Nanobody substitutions against a DUF6916 domain

A glutamate sits beside a patch of hydrophobic side chains on the target, a bacterial DUF6916 domain-containing protein, and a nanobody is modelled over both. All structures and binding outcomes here are computed, and none has been checked by experiment.

Target: MTRLPDYKAFKNNLNSTFTVRPDDGKAIDLELIEVKDLRQDTGQEQQPFSLIFMQKNKDVLLPQQMHELKHEKLGAFQILMVPITPEKDSFIYEVIFN

Starting nanobody: QVKLQESGGGLVQPGESLTLSCAVSVRNLIAYVMGWYRQAPGKQREMVASISILGYTYYLDSVKGRFTVSRDNTKNTVKLQMNSLKPEDTAIYYCNAILQRNYVYEDYWGQGTQVTVSS

In silico complex, binder last:
């Protein structure tokens, strides 16, 4: 059973660095640059939210699939990384928690 | 079981356009991340375009400006408009859907539709 961080855990770690290791063996740094509350109504068991991660270089695009992210404070967990419109020098990824 | 059915492939001349369509057998497409992939003979499958649950898009560099992905959540369809086609775009094109719900991830693929751009 995988325990995933919640909205407040990510919010408290805004602008921190996560790492992922794709199949080619090189670790890639991802900066958490946005944590956005998606709740329209008052709380149910789960609070929907989104995350935006920035990869500062364009050497390797993370494919759209599950990836294991590691964080100094939040530990290791698996999430779907969805590439979205890149910036000039960066790949950008969206993660949705529903 | 979720089923995806692609249509719109065919044989065209360089510079022409095609519209691919993907019909998805679900009640509500809104919870799915949708993508178009392609695979040419002897090459690995690559993501051509993606459209997220929130409507953000991604395009492979070689098709940016020529291809446009869109979704219609009321008709449960996803389209890929392909303009200015080149012989290098020749491939089997696949529709992909990923269910993103409560930390559960399920991945579904269509059977593919052939696009051939004559040289």
């Amino acid at each position: 059973m995988t325990r995933l961080p919640d909205y407040k855990a990510f919010k408290n770690n805004l602008n921190s660095t996560f790492t992922v290791r794709p199949d080619d063996g090189k670790a890639i740094d991802l900066e958490l640059i946005e944590v956005k509350d998606l709740r329209q109504d008052t709380g149910q068991e789960q609070q929907p939210f989104s995350l935006i991660f920035m990869q500062k270089n364009k050497d390797v695009l993370l494919p759209q699939q599950m990836h294991e992210l590691k964080h100094e404070k939040l530990g290791a967990f698996q999430i779907l990384m969805v590439p979205i419109t890149p910036e000039k020098d960066s790949f950008i990824y969206e993660v949705i928690f529903n | 079981q979720v089923k995806l059915q692609e249509s719109g492939g065919g044989l065209v001349q360089p510079g022409e356009s095609l519209t691919l369509s993907c019909a998805v057998s679900v009640r509500n497409l809104i919870a799915y991340v949708m993508g178009w992939y392609r695979q040419a003979p002897g090459k690995q499958r690559e993501m051509v375009a993606s459209i997220s649950i929130l409507g953000y898009t991604y395009y492979l560099d070689s098709v940016k400006g020529r291809f446009t992905v869109s979704r219609d959540n009321t008709k449960n369809t996803v389209k890929l408009q392909m303009n200015s086609l080149k012989p290098e775009d020749t491939a089997i094109y696949y529709c992909n859907a990923i269910l993103q719900r409560n930390y559960v991830y399920e991945d579904y693929w269509g059977q593919g539709t052939q696009v051939t751009v004559s040289s």

That glutamate is target Glu94, on a strand that also carries Ile96. Residues are numbered sequentially along each chain, not by an antibody scheme, and belong to the nanobody unless marked as the target's. Each mutant is made from and compared with the reference, the best design so far.

Problem. Would Y58K, in CDR2, be expected to raise or lower binding?

Solution. Lower it sharply, most likely. Tyr58 rests against target Leu61, Pro83, Ile84 and Pro86, and the mutant has no reliable docking position. A flexible, charged lysine is probably a poor substitute for a ring on this nonpolar surface.

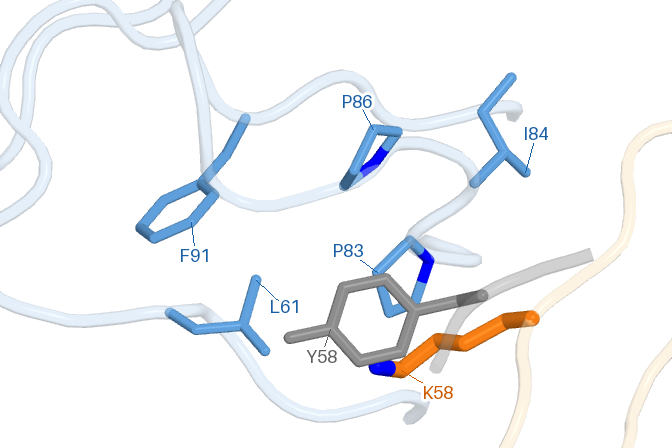
Y58K near target Leu61, Pro83, Ile84 and Pro86, with the old side chain gray, the new one orange and target residues blue. Only one of the repeated predictions is pictured each time, with dashes for its possible hydrogen bonds; only those that persist from model to model count as bonds in the text.

Problem. Should S50D/Y105F, spanning CDR2 and CDR3, bind worse than the reference?

Solution. Yes, far worse by prediction. Ser50 hydrogen-bonds to target Gln64, while Tyr105 touches target Met66 and Leu80. The mutant cannot be placed convincingly, and the added charge and the missing hydroxyl cannot be judged separately.

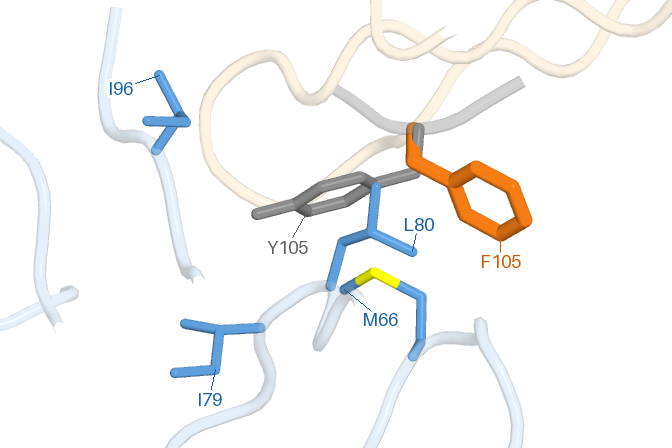
Y105F near target Met66, Ile79 and Leu80.

Problem. Does Y105I alone tend to improve or spoil predicted binding?

Solution. It spoils it badly, leaving no dependable pose. In this background, the shorter, branched isoleucine may fail to cover target Met66 and Leu80 as the ring does.

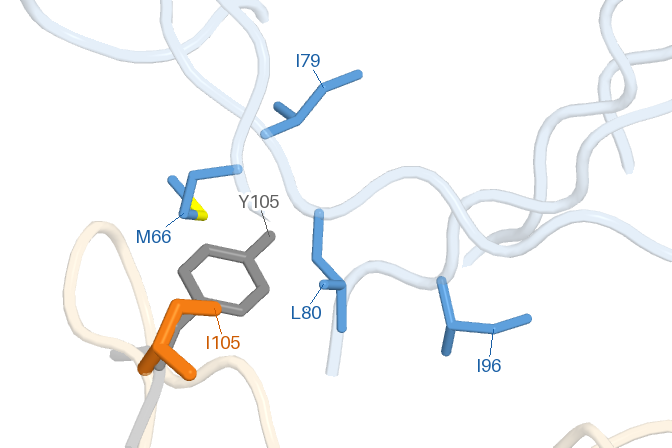
Y105I near target Met66, Ile79 and Leu80.

Problem. Would L54Y, in CDR2, raise or lower expected binding?

Solution. Lower it greatly. Leu54 fits against target Glu94 and Ile96, whereas the mutant's placement is uncertain. Tyrosine may be too bulky and polar for the spot.

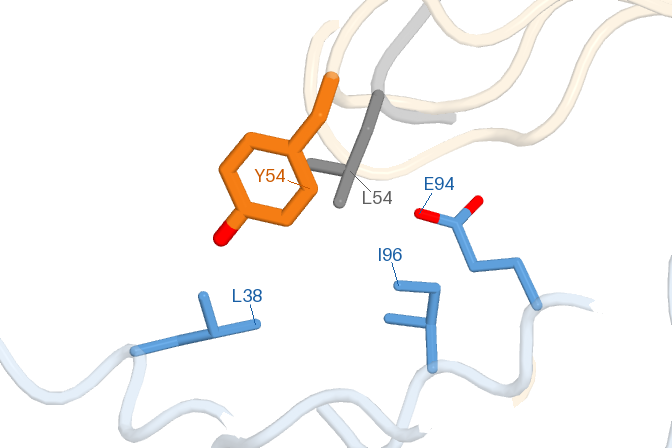
L54Y near target Leu38, Glu94 and Ile96.

Problem. Should L54K bind worse than the reference?

Solution. Yes, it is predicted to be much worse, with no trustworthy pose. Lysine could in principle pair with target Glu94, but leucine's compact nonpolar fit against target Ile96 seems to matter more.

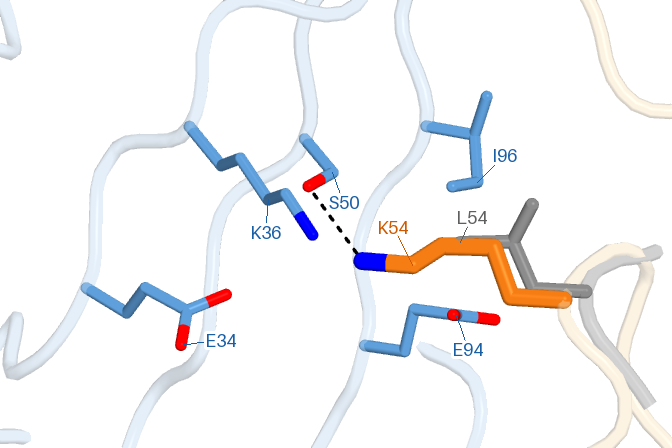
L54K near target Glu34, Lys36, Glu94 and Ile96.

Problem. Is Y56R, in CDR2, likely to improve or spoil binding?

Solution. It improves predicted binding. Tyr56 lies against target Ile84 and Glu94. Arginine keeps the first contact and turns the second into a salt bridge, which plausibly outweighs contacts lost by Gln100 and Tyr105. This mutant becomes the reference.

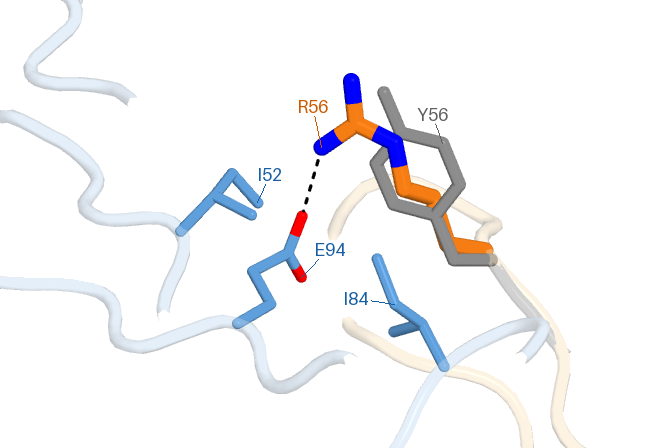
Y56R near target Ile52, Ile84 and Glu94.

Problem. Would Y32L, in CDR1, be expected to raise or lower binding?

Solution. Raise it, most likely. Tyr32 has no lasting contact, but leucine reaches target Ile96. Elsewhere, Leu54 meets target Leu38, and Arg56 gains target Ile52 and a salt bridge to target Glu34. Although Ser50's hydrogen bond and some other contacts disappear, the loops appear better seated. Y32L joins Y56R in the reference.

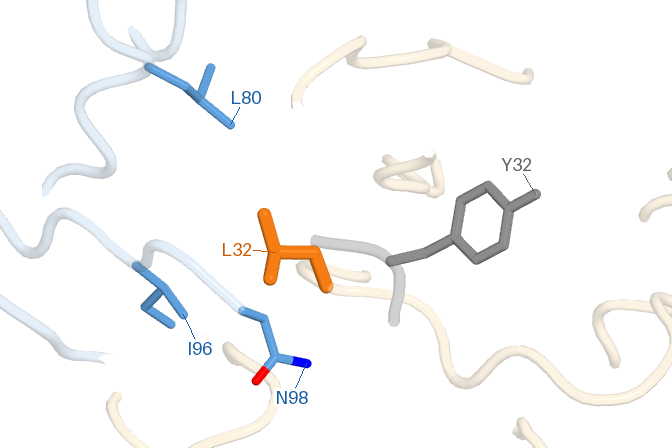
Y32L near target Leu80, Ile96 and Asn98.

Problem. Should I53T, in CDR2, bind worse than the reference?

Solution. Yes, far worse in the model. Ile53 only grazes target Ile96 and Asn98, and threonine still grazes the former. Tyr59 and Lys64 lose hold of target Thr85 while Thr57 gains a bond there. These small shifts hardly explain so large a drop.

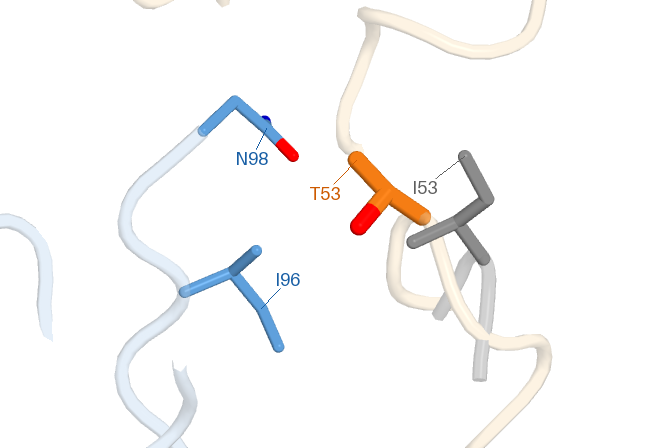
I53T near target Ile96 and Asn98.

Problem. Does L32Y/I98L, in CDR1 and CDR3, tend to improve or spoil predicted binding?

Solution. It spoils it severely. Leu98 touches target Gln64 and Leu80 just as isoleucine does. Restoring Tyr32, however, gives up the contact with target Ile96, and Arg56 loses target Glu34 and Ile52. The reversion is the likelier cause, though I98L is not tested alone.

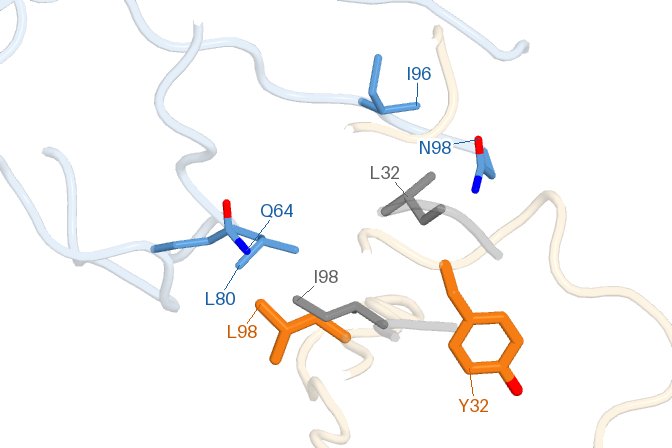
L32Y/I98L near target Gln64, Leu80, Ile96 and Asn98.

Problem. Would I98F raise or lower expected binding?

Solution. Neither; binding would likely stay about the same. The larger ring keeps target Gln64 and Leu80 and adds target Gln65, but Leu32 slips off target Ile96 and Gln100 loses a hydrogen bond. Gains and losses seem to cancel, and the reference stays.

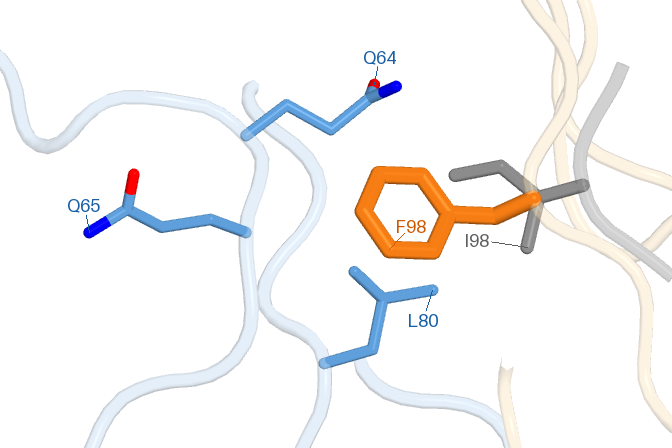
I98F near target Gln64, Gln65 and Leu80.

Problem. Should T57Y, in CDR2, bind worse than the reference?

Solution. Yes, it is predicted to be worse. Either residue bonds to target Thr85 through its backbone, so the ring adds no contact of its own. The cost may lie elsewhere, as Leu32 leaves target Ile96 and Gln100 loses its bond to target Asn98.

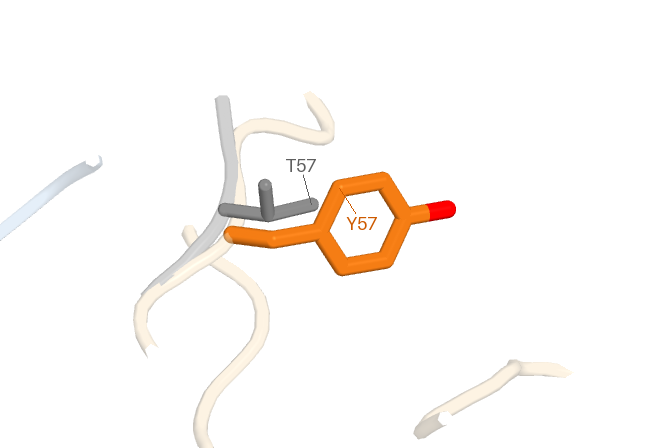
T57Y, with no target residue close enough to be drawn.

Problem. Is I98F/Y105I, both in CDR3, likely to improve or spoil binding?

Solution. It improves predicted binding. Phe98 again adds target Gln65, while Ile105 gives up target Met66 and only brushes Leu80. Leu32 moves from target Ile96 onto Leu80. Since I98F alone is neutral, Y105I makes the difference here, despite its earlier cost. Perhaps it makes room for Phe98 and Leu32 to cover target Leu80. Both substitutions enter the reference.

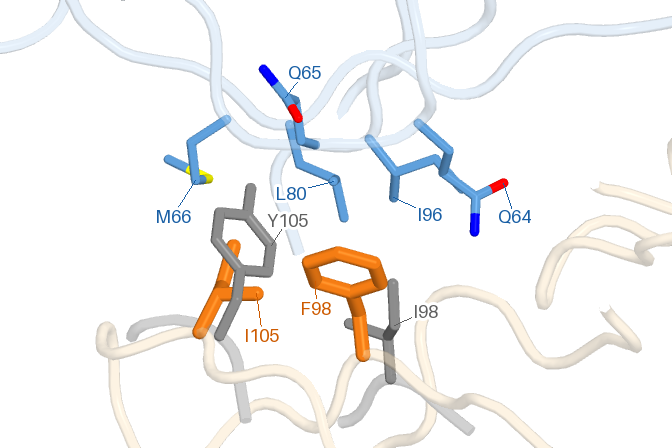
I98F/Y105I near target Gln64, Gln65, Met66 and Leu80.

Problem. Would V33F/Y58S, in CDR1 and CDR2, be expected to raise or lower binding?

Solution. Lower it steeply, with no credible pose. Val33 nestles against target Gln64 and Val82, where phenylalanine may not fit. Serine removes the ring covering target Leu61, Pro83 and Ile84. Either change could be responsible.

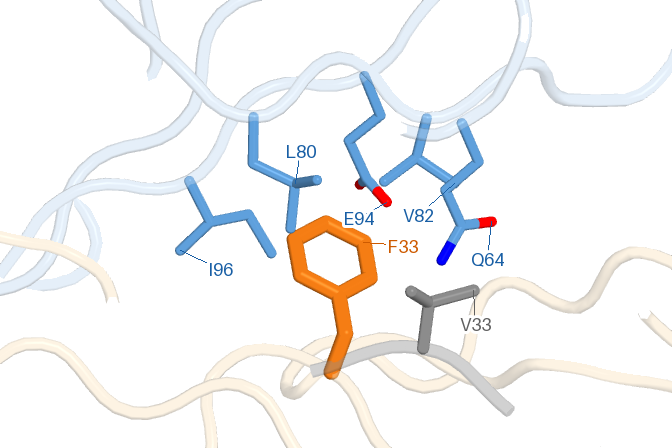
V33F near target Gln64, Leu80 and Val82.

Problem. Should I30R, in CDR1, bind worse than the reference?

Solution. Yes, much worse by prediction, and its docking is unreliable. Ile30 only skims target Asn98, so contacts do not account for this. It may help shape its own loop.

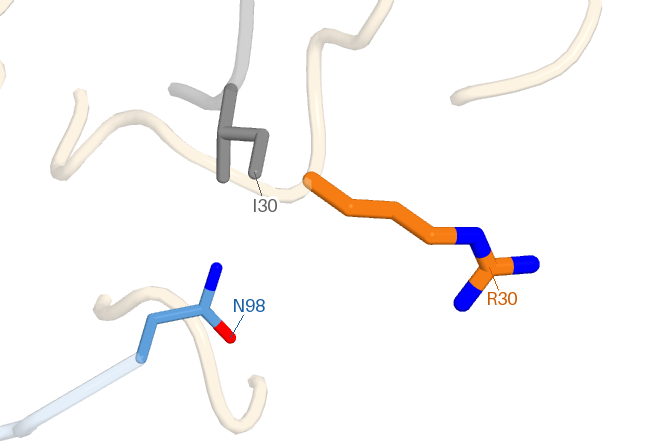
I30R near target Asn98, with the mutant laid onto the reference's pose.

Problem. Does L54D/Y59H, both in CDR2, tend to improve or spoil predicted binding?

Solution. It spoils it badly. Aspartate abandons leucine's packing on target Leu38, Glu94 and Ile96 and puts a negative charge beside that glutamate. His59 lacks Tyr59's backbone hydrogen bond to target Thr85. Repulsion is a plausible cause, but the pair does not isolate it.

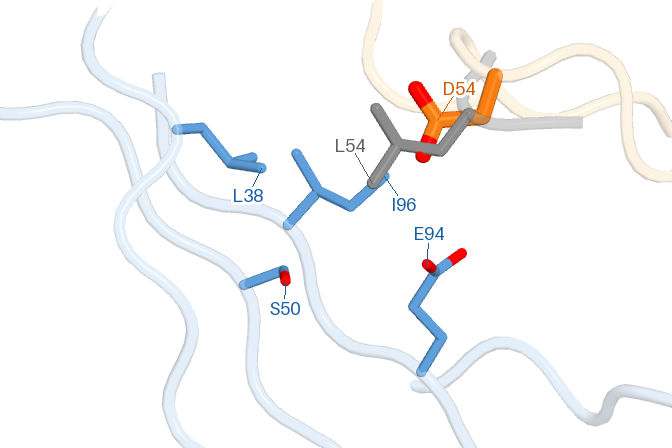
L54D near target Leu38, Glu94 and Ile96.

Problem. Would Y59S raise or lower expected binding?

Solution. Neither, most likely. Residues 59 and 64 both lose target Thr85, while Thr57 gains a bond to it. Tyr59 thus seems dispensable, which points further toward Asp54 in the previous mutant. The reference is unchanged.

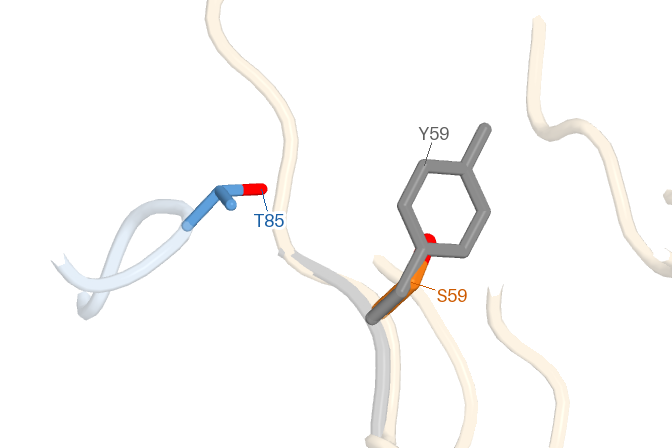
Y59S near target Thr85.

Problem. Should I30S/S52K, in CDR1 and CDR2, bind worse than the reference?

Solution. Yes, far worse in the model, with no convincing placement. Ser52 hydrogen-bonds to target Glu94, and lysine may be too long there despite its complementary charge. Replacing Ile30, at the fringe near target Asn98, has already proved costly once, so the blame is unclear.

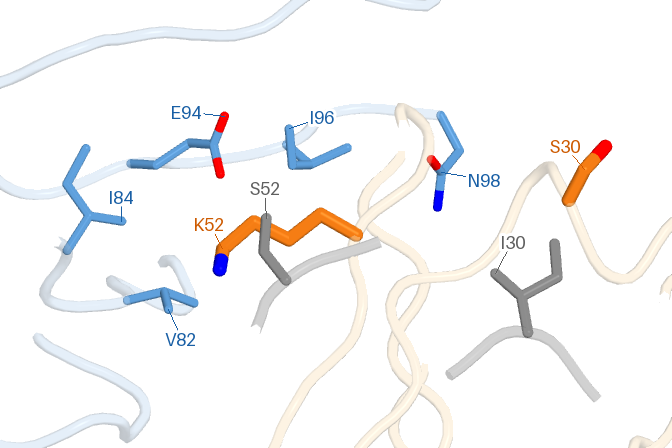
I30S/S52K near target Glu94, Ile96 and Asn98.

Problem. Is L32F/F98I, in CDR1 and CDR3, likely to improve or spoil binding?

Solution. It greatly spoils predicted binding. Phe32 loses leucine's contact with target Leu80, and Ile98 keeps that residue but lets go of target Gln64 and Gln65. Leu54 and Arg56 also shed contacts. A ring at 32 seems ill suited, as with tyrosine, although losing Phe98 may contribute too.

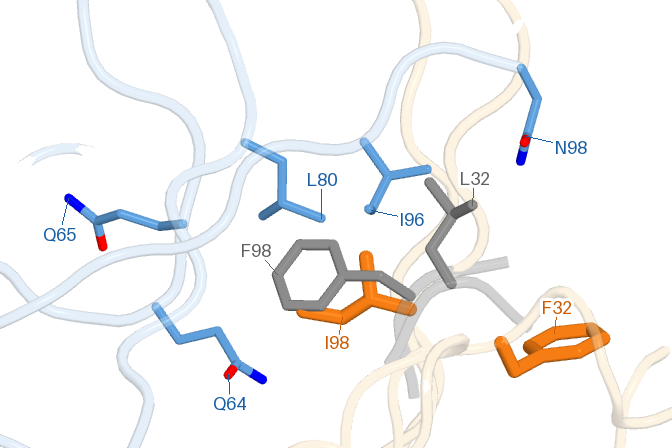
L32F/F98I near target Gln64, Gln65, Leu80 and Ile96.

The best design overall is Y32L/Y56R/I98F/Y105I, with a confidently modelled interface and far better predicted binding than the start.

Final nanobody: QVKLQESGGGLVQPGESLTLSCAVSVRNLIALVMGWYRQAPGKQREMVASISILGRTYYLDSVKGRFTVSRDNTKNTVKLQMNSLKPEDTAIYYCNAFLQRNYVIEDYWGQGTQVTVSS

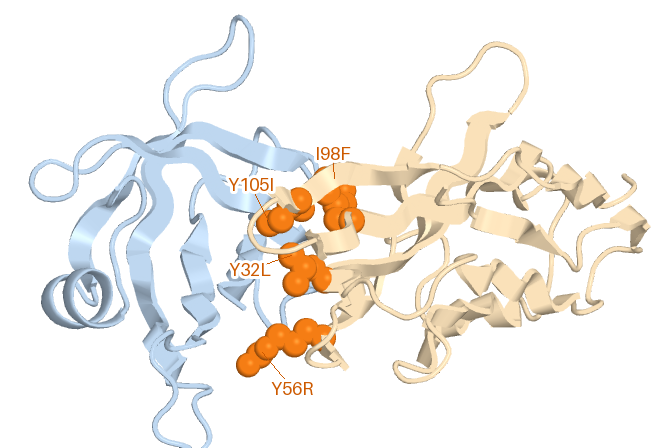
The whole final complex, with the target pale blue, the nanobody pale orange and side chains that differ from the start as orange spheres.

The predictions favor a binder that pairs with the target's acidic residues while covering the hydrophobic surface around them. Target Glu94 is served by arginine at 56 and a small hydrogen-bonding serine at 52. Leucine at 54 covers target Leu38 and Ile96, and tyrosine at 58 covers target Leu61, Pro83 and Ile84, while the backbone of residue 57 bonds to target Thr85. Around target Gln64, Leu80 and Val82, the preferred set is leucine at 32, valine at 33 and phenylalanine at 98 together with isoleucine at 105.

The predictions argue against charge or extra bulk at 54, lysine at 58, rings at 32 and 57, and replacing Ile30 or Ile53, however light their contacts look. Position 59 tolerates serine. Positive charge is no general remedy near target Glu94, and a substitution such as Y105I must be judged together with the rest of the design.